# Side-chain replacements in a minibinder against an HTH luxR-type domain-containing protein

The target is an HTH luxR-type domain-containing protein from Enterobacteriaceae.

Target sequence: MQIDSLREENLCIIDIESFFSLQDIKHRVCNELTDSYSIIFVKGRGMLSKVLSSLEGISRTSSVTEFIRYIKEGRRYTVYHMLTIINYLRELRNLTHTEISLACALRRQKNITATSQLLHCSTKAVYQRVSAVAQKMNLRYGTQIQYFLYREYTIEELQQIDCMKHRPDTGIFQNNGPIPHL

Starting binder sequence: MLIIRAAKNEEQAKEYYKELAKKKLTKDSPVELIVSEKNYEKSLKTFDDPLIKKLIKTSFKLAQEDAKIKFTELFVGLKKALEKAEKLNKQ

Modelled complex:
């Protein structure tokens, strides 16, 4: 039996696809929610929902009846748990240091040809490596990873992540395991 | 941030409007959309976004079914939806 005070749950519904970037979601949550909020995600078919594929949520296309049921019984996230997942993905902790260096080069050059010149390898090799990174991010090959990097990071942010991944004893970016606390 | 609060009847909607009127709102304050039977159809027609329409419908049905329904807040990244909600509240 639920306690009547739970009827007044502070429920935040986040429409993932309405945001420009993961950073925008993080900024809004950090600035506007307290730890007392419960979070439900609405997921679509776009880039951010694919990157956040490990989050449970309800589809944007679900019926009103399905939404009512999900609001009553569905998976809730805390602010802390959501931020942990977003930070893990934004810090590219699912990628190797070599893959982060490729992402940094790709962000700087904005096309495959210039990236291949910077990295001293063929355009075909860059294409294959970009596809591998995109798969780790659960994105379609090629254009989606370029678009994600362009929207999500400044050049300086990626350079900082690249530098921190290469530091031998930081520990901050050495966890390449599964997303914590899922 | 868009807050959707559905009232089960016009008496509850009046109380929600009184609560909103007491708040000292700034440009950073959440935009509240109060939905009642009286403005339900207008609220639905105001928004083009199917998700916002769905959440209005969902919130309204929850309010009609059970007085213990929780506060529902919708975070949207699109400025256009927030501007439409503000215009609706001014009527």
């Amino acid at each position: 039996m639920q306690i009547d005070s739970l009827r007044e749950e502070n429920l935040c519904i986040i429409d993932i696809e309405s945001f420009f970037s993961l950073q925008d979601i993080k900024h809004r949550v950090c600035n506007e929610l307290t730890d007392s909020y419960s979070i439900i995600f609405v997921k679509g078919r776009g880039m951010l929902s694919k990157v956040l594929s490990s989050l449970e949520g309800i589809s944007r296309t679900s019926s009103v009846t399905e939404f009512i049921r999900y609001i009553k019984e569905g998976r809730r996230y805390t602010v802390y748990h959501m931020l942990t997942i977003i930070n893990y993905l934004r810090e590219l902790r699912n990628l190797t240091h070599t893959e982060i260096s490729l992402a940094c080069a790709l962000r700087r050059q904005k096309n495959i040809t210039a990236t291949s010149q910077l990295l001293h390898c063929s355009t075909k090799a860059v294409y294959q490596r970009v596809s591998a990174v995109a798969q780790k991010m659960n994105l379609r090959y090629g254009t989606q990873i370029q678009y994600f990097l362009y929207r999500e990071y400044t050049i300086e942010e990626l350079q900082q992540i690249d530098c921190m991944k290469h530091r031998p004893d930081t520990g901050i970016f050495q966890n390449n395991g599964p997303i914590p606390h899922l | 941030m868009l807050i959707i609060r559905a009232a089960k009847n016009e008496e509850q909607a009046k109380e929600y409007y009184k609560e909103l009127a007491k708040k000292k709102l700034t440009k950073d304050s959440p935009v509240e959309l109060i939905v009642s039977e009286k403005n339900y159809e207008k609220s639905l027609k105001t928004f083009d976004d199917p998700l916002i329409k769905k959440l209005i419908k969902t919130s309204f049905k929850l309010a009609q079914e059970d007085a213990k329904i929780k506060f529902t807040e919708l975070f949207v990244g699109l400025k256009k939806a927030l501007e439409k909600a503000e215009k609706l509240n001014k009527q």

All structures here are predicted, and each effect comes from comparing modelled interfaces rather than from measurement.

## 1. Positions 54, 58 and 62

Three replacements in binder helix 3, K to H at position 54, T to V at position 58 and L to V at position 62, are predicted to be strongly deleterious. H54 still hydrogen-bonds to the target backbone, and V58 meets target V64 and F67. The shorter V62 no longer reaches target I71 and K72, and binder L51 leaves target F67. Poorer helix packing may be responsible, although no replacement is isolated. The starting design remains the reference.

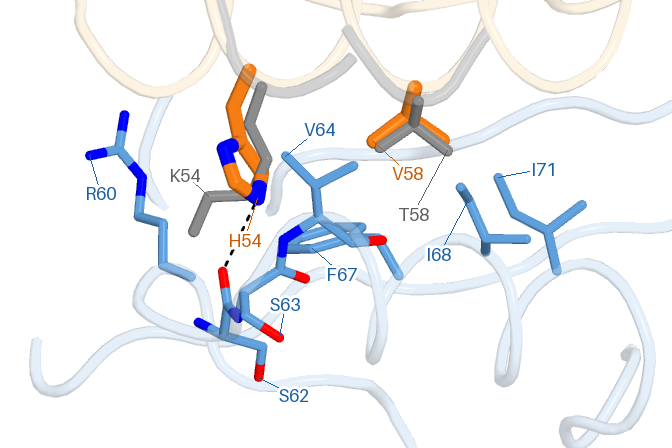
K to H at position 54 and T to V at position 58 near target S62, V64 and F67, with old side chains gray, new ones orange and target residues blue. Throughout, dashed lines are the polar contacts of just the one model drawn; the discussion ignores those that don't recur across predictions.

## 2. Positions 1, 65 and 78

With M to Q at position 1, E to W at position 65 and L to H at position 78, the design ranks far worse. The binder's first residue moves from target E32 to R28. In helix 3, W65 rests against target K72 but cannot form glutamate's salt bridge, while H78 in helix 4 only grazes target S18. Their separate costs are unknown.

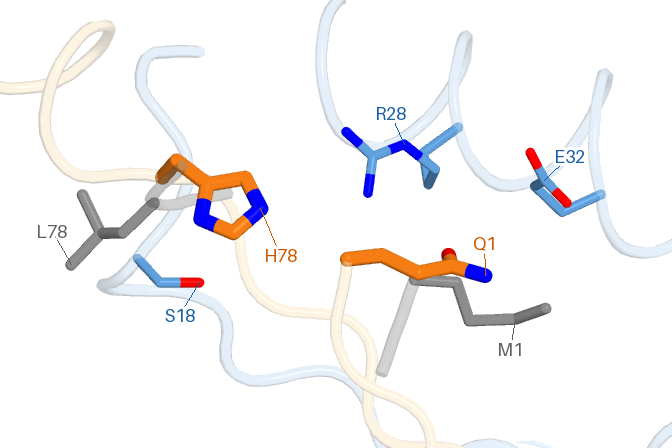
M to Q at position 1 and L to H at position 78, with target S18, R28 and E32.

## 3. Positions 68 and 69

The loop replacements K to D at position 68 and I to Y at position 69 are predicted to be neutral. Both positions make only marginal contact before and after. Binder E65 loses its salt bridge to target K72, suggesting that this bridge alone is not decisive.

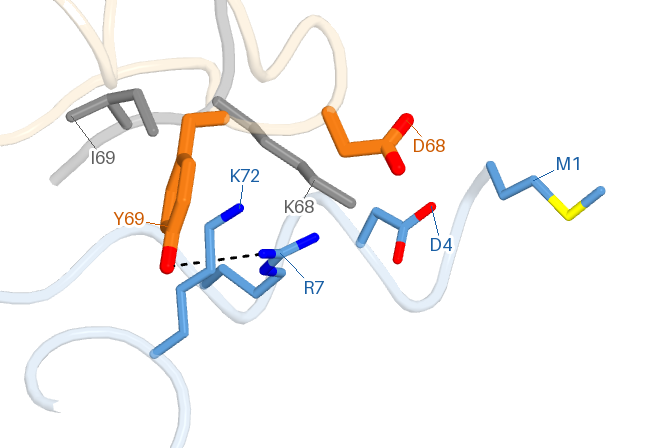
K to D at position 68 and I to Y at position 69, with target D4, R7 and K72.

## 4. Position 76

V to P at position 76 is computed to be favorable, and this design becomes the reference. In the loop after strand 3, valine only brushes target S18, F19 and R28, whereas proline settles against S18 and F19. Its ring may fit this patch better while restraining the loop. Elsewhere, binder R5 gains a salt bridge to target E8 and binder T72 meets target C12, although helix 3 loses some packing.

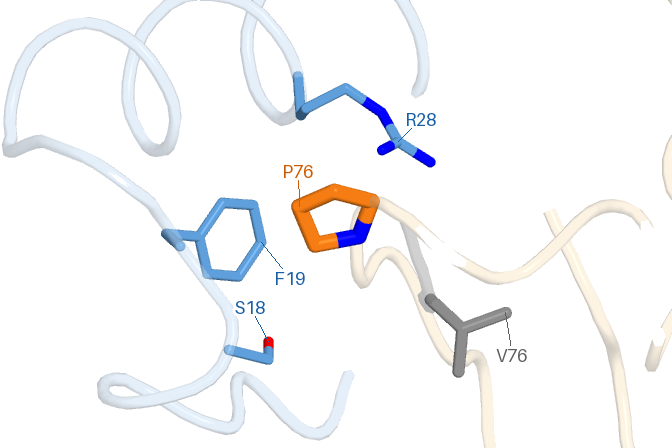
V to P at position 76 beside target S18, F19 and R28, with the old binder laid onto the new pose.

## 5. Position 71

F to V at position 71, in strand 3, leaves the ranking about level and is not retained. Phenylalanine covers the hydrophobic target residues L11, I13 and I71, while valine scarcely reaches the target. Renewed contact between binder T58 and target F67 may offset the loss.

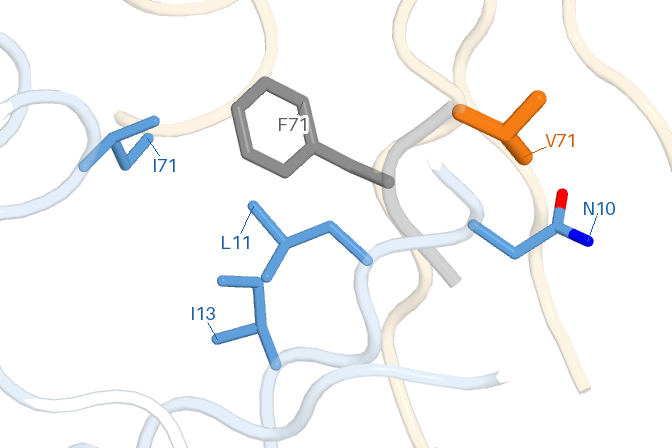
F to V at position 71, with target L11, I13 and I71.

## 6. Positions 1 and 5

Combining M to G at position 1 with R to W at position 5 is computed to be highly unfavorable. In the reference, binder M1 lies against target E32, and R5 in strand 1 pairs with target E8. Glycine removes the packing side chain and tryptophan the charge, but the variant cannot be placed reliably, so the cause is uncertain.

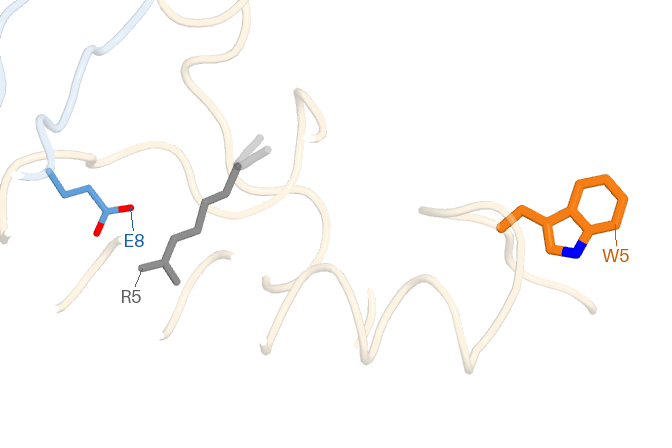
R to W at position 5 near target E8, with the variant laid onto the reference pose.

## 7. Positions 5, 70 and 71

The design with R to A at position 5, K to R at position 70 and F to Q at position 71 ranks far worse. No dependable binding geometry emerges. Alanine cannot keep the salt bridge to target E8, and glutamine is a polar substitute on a hydrophobic patch; either could contribute. Whether R70 could keep the loop's backbone bonds to target E9 and L11 is unknown.

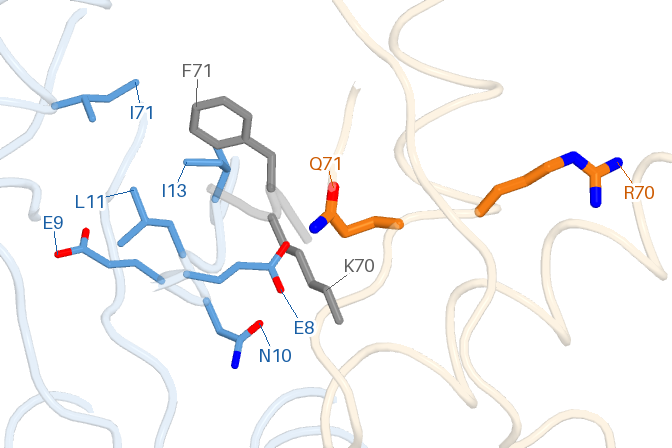
K to R at position 70 and F to Q at position 71 near target E9, L11 and I13, with the variant laid onto the reference pose.

## 8. Positions 74 and 75

L to G at position 74 and F to N at position 75 are together predicted to be neutral. At the end of strand 3, glycine gives up leucine's packing against target C12, V29, E32 and L33 but makes a backbone hydrogen bond to target R28. N75 keeps contact with target S18 and bonds to the backbone of target D15. These polar contacts may compensate for the lost burial.

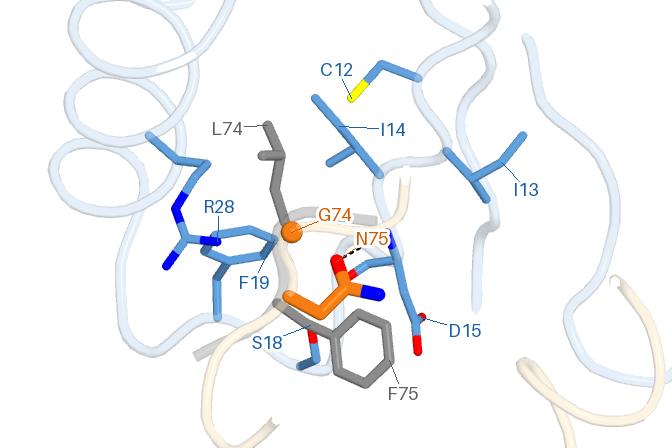
L to G at position 74 and F to N at position 75, with target C12, D15, S18 and R28.

## 9. Positions 67, 75 and 76

Three loop replacements, A to W at position 67, F to Y at position 75 and P to Y at position 76, rank about the same as the reference. W67 reaches target K72, Y75 adds a backbone hydrogen bond to target R28, and Y76 still engages target S18 and F19. Large aromatics thus appear tolerated here, without net benefit.

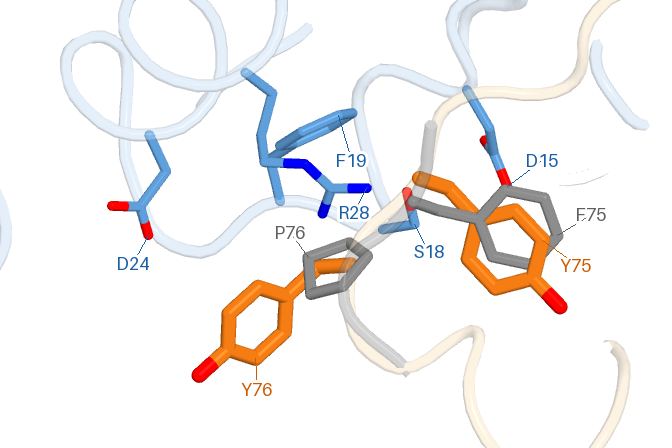
F to Y at position 75 and P to Y at position 76, with target S18, F19 and R28.

## 10. Positions 58, 68 and 71

T to V at position 58, K to I at position 68 and F to I at position 71 are jointly predicted to be beneficial, and all enter the reference. Threonine contacts only target I68, whereas the similarly sized, nonpolar valine also meets target V64 and F67. Binder residue 68 shifts its backbone pairing from target E9 to L6 and E8, and binder I71 makes lighter contact than phenylalanine. Helix packing or loop pairing could explain the gain.

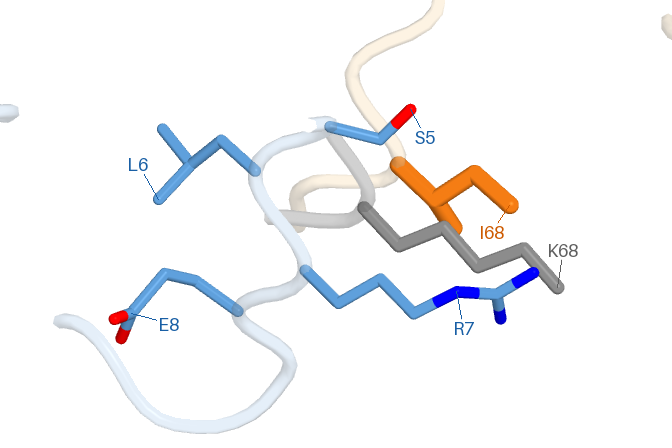
K to I at position 68, with target S5, L6, R7 and E8.

## 11. Positions 69 and 76

I to R at position 69 with P to M at position 76 is computed to be strongly unfavorable. Neither loop residue keeps a stable contact, releasing target E8 on one side of strand 3 and target S18 and F19 on the other. The binder shifts, and its T72 loses backbone pairing with target L11 and I13. The flanking loops may therefore help align the strand.

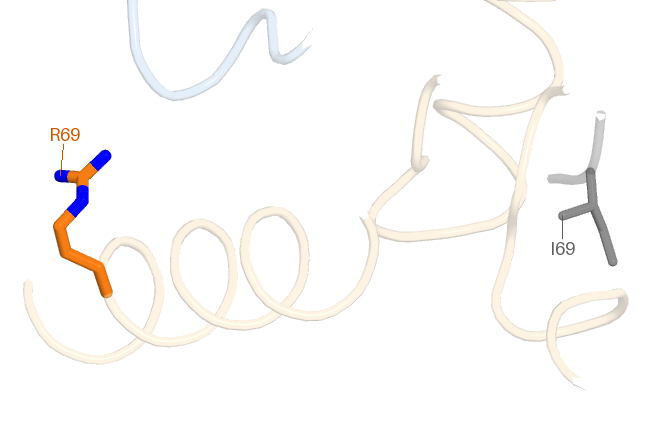
I to R at position 69, with the old binder laid onto the new pose and no target residue close enough to draw.

## 12. Positions 73 and 75

With E to L at position 73 and F to Q at position 75, the design ranks better and becomes the reference. In strand 3, E73 sits near the like-charged target D15, whereas leucine lies against target I13. Q75 exchanges contact with target S18 for a hydrogen bond to D15. Binder L74 gains backbone pairing with target I13 but sheds some packing. A better match around I13 and D15 is plausible, though neither replacement can be credited alone.

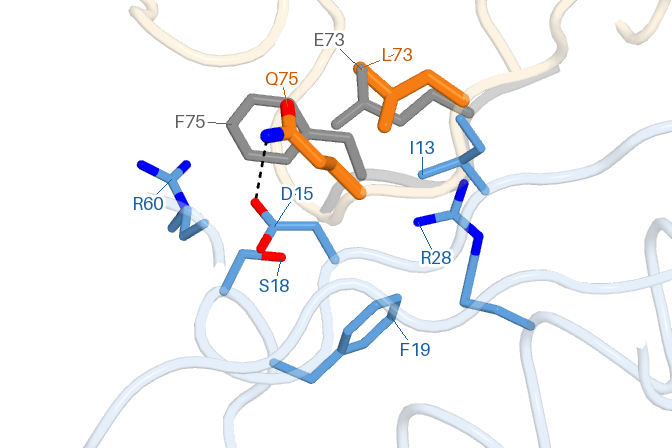
E to L at position 73 and F to Q at position 75, with target I13, D15, S18 and R28.

## 13. Position 66

D to N at position 66 is predicted to be neutral. Aspartate in this loop makes a backbone hydrogen bond to target S5, while asparagine merely skims target L6. Neither the charge nor that bond seems essential.

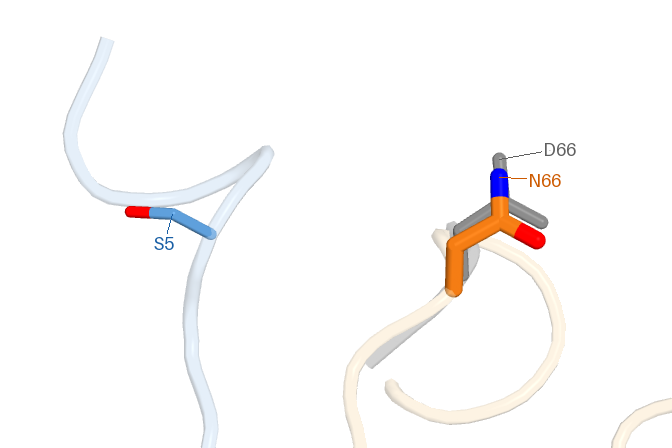
D to N at position 66, with target S5.

## 14. Positions 68 and 73

I to K at position 68 and L to D at position 73 produce little change in ranking. K68 returns the loop's backbone pairing to target E9, and D73 retains only slight contact with target I13. A restored salt bridge between binder R5 and target E8 may compensate. Since an acid is tolerated at position 73, charge relief alone is a doubtful explanation for design 12.

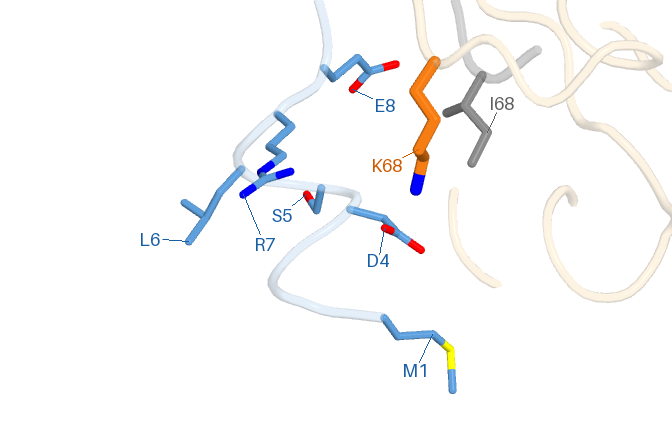
I to K at position 68, with target L6, R7 and E8.

## 15. Position 71

Reverting I to F at position 71 is computed to be neutral. The ring reaches target L11 and I71 as well as I13, but other contacts lapse, including that of binder L55 with target F67. Isoleucine here is therefore unlikely to account for the gain in design 10.

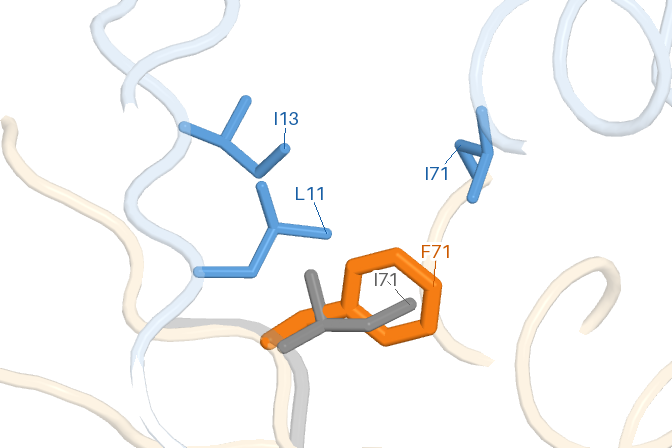
I to F at position 71, with target L11, I13 and I71.

## 16. Positions 65, 66 and 70

The combination of E to V at position 65, D to N at position 66 and K to T at position 70 is predicted to be deleterious. The helix's salt bridge to target K72 and the loop's hydrogen bond to target S5 disappear, while T70 preserves lysine's contacts with target E8 and E9. Each loss is tolerated separately in designs 3 and 13, so the cost may be cumulative or lie outside these contacts.

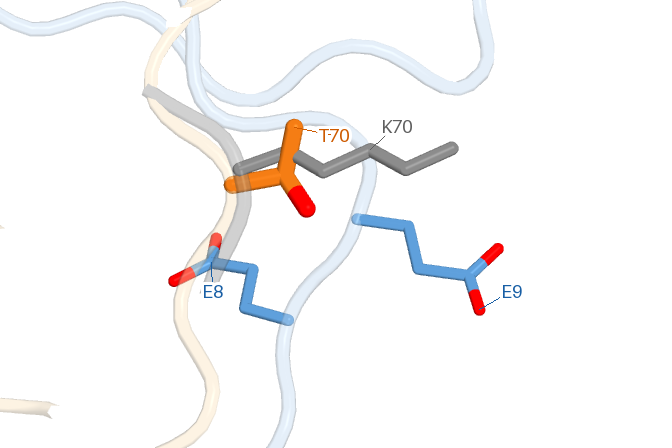
K to T at position 70, with target E8 and E9.

## 17. Position 75

Q to M at position 75 ranks level with the reference, which is kept. Methionine trades the hydrogen bond to target D15 for packing against target S18, and the backbone bond to target R28 persists. This loop position appears to accept either chemistry.

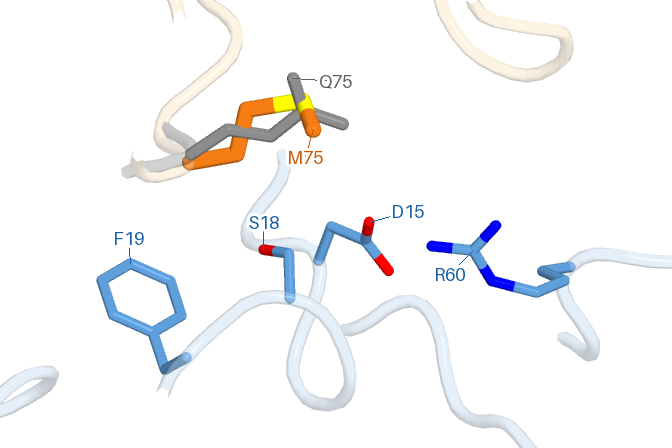
Q to M at position 75, with target D15, S18 and F19.

## The final design and the target's preferences

Design 12 is the best overall and ranks far better than the start, with a confidently predicted interface. It carries V58, I68, I71, L73, Q75 and P76.

Final binder sequence: MLIIRAAKNEEQAKEYYKELAKKKLTKDSPVELIVSEKNYEKSLKTFDDPLIKKLIKVSFKLAQEDAIIKITLLQPGLKKALEKAEKLNKQ

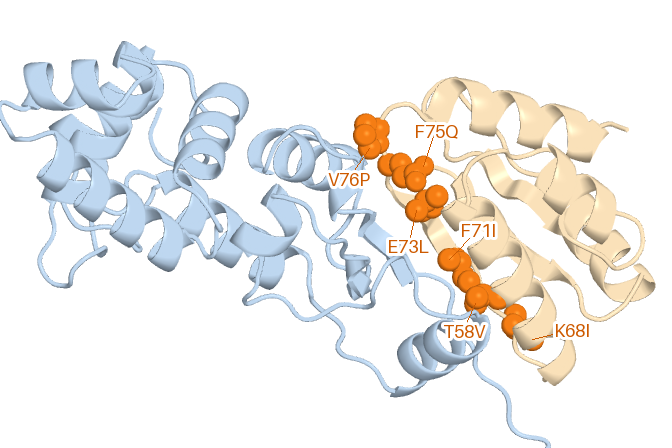
The final complex, with the target pale blue, the binder pale orange and side chains that differ from the start as orange spheres.

The predictions favor a binder whose helix 3 presents aliphatic side chains, L51, L55, V58 and L62, to the hydrophobic target surface of V64, F67 and I68. At its edges, binder D49 and E65 form salt bridges with target R60 and K72, and binder K54 bonds to the target backbone. V58 fits this surface in the model but is never tested alone.

They also favor backbone pairing from binder positions 68, 70, 72 and 74 to the target stretch from L6 to D15. Side chains here can vary: position 71 accepts F, V or I, and neighboring position 75 accepts polar or nonpolar residues. Proline at position 76, against target S18 and F19, is the only replacement predicted to be beneficial in isolation.

The disfavored designs all contain several replacements, so the warnings apply to combinations. The predictions argue against sets that thin the helix packing, remove binder M1, R5 or E65, or detach binder positions 69 and 76 and disturb the strand between them.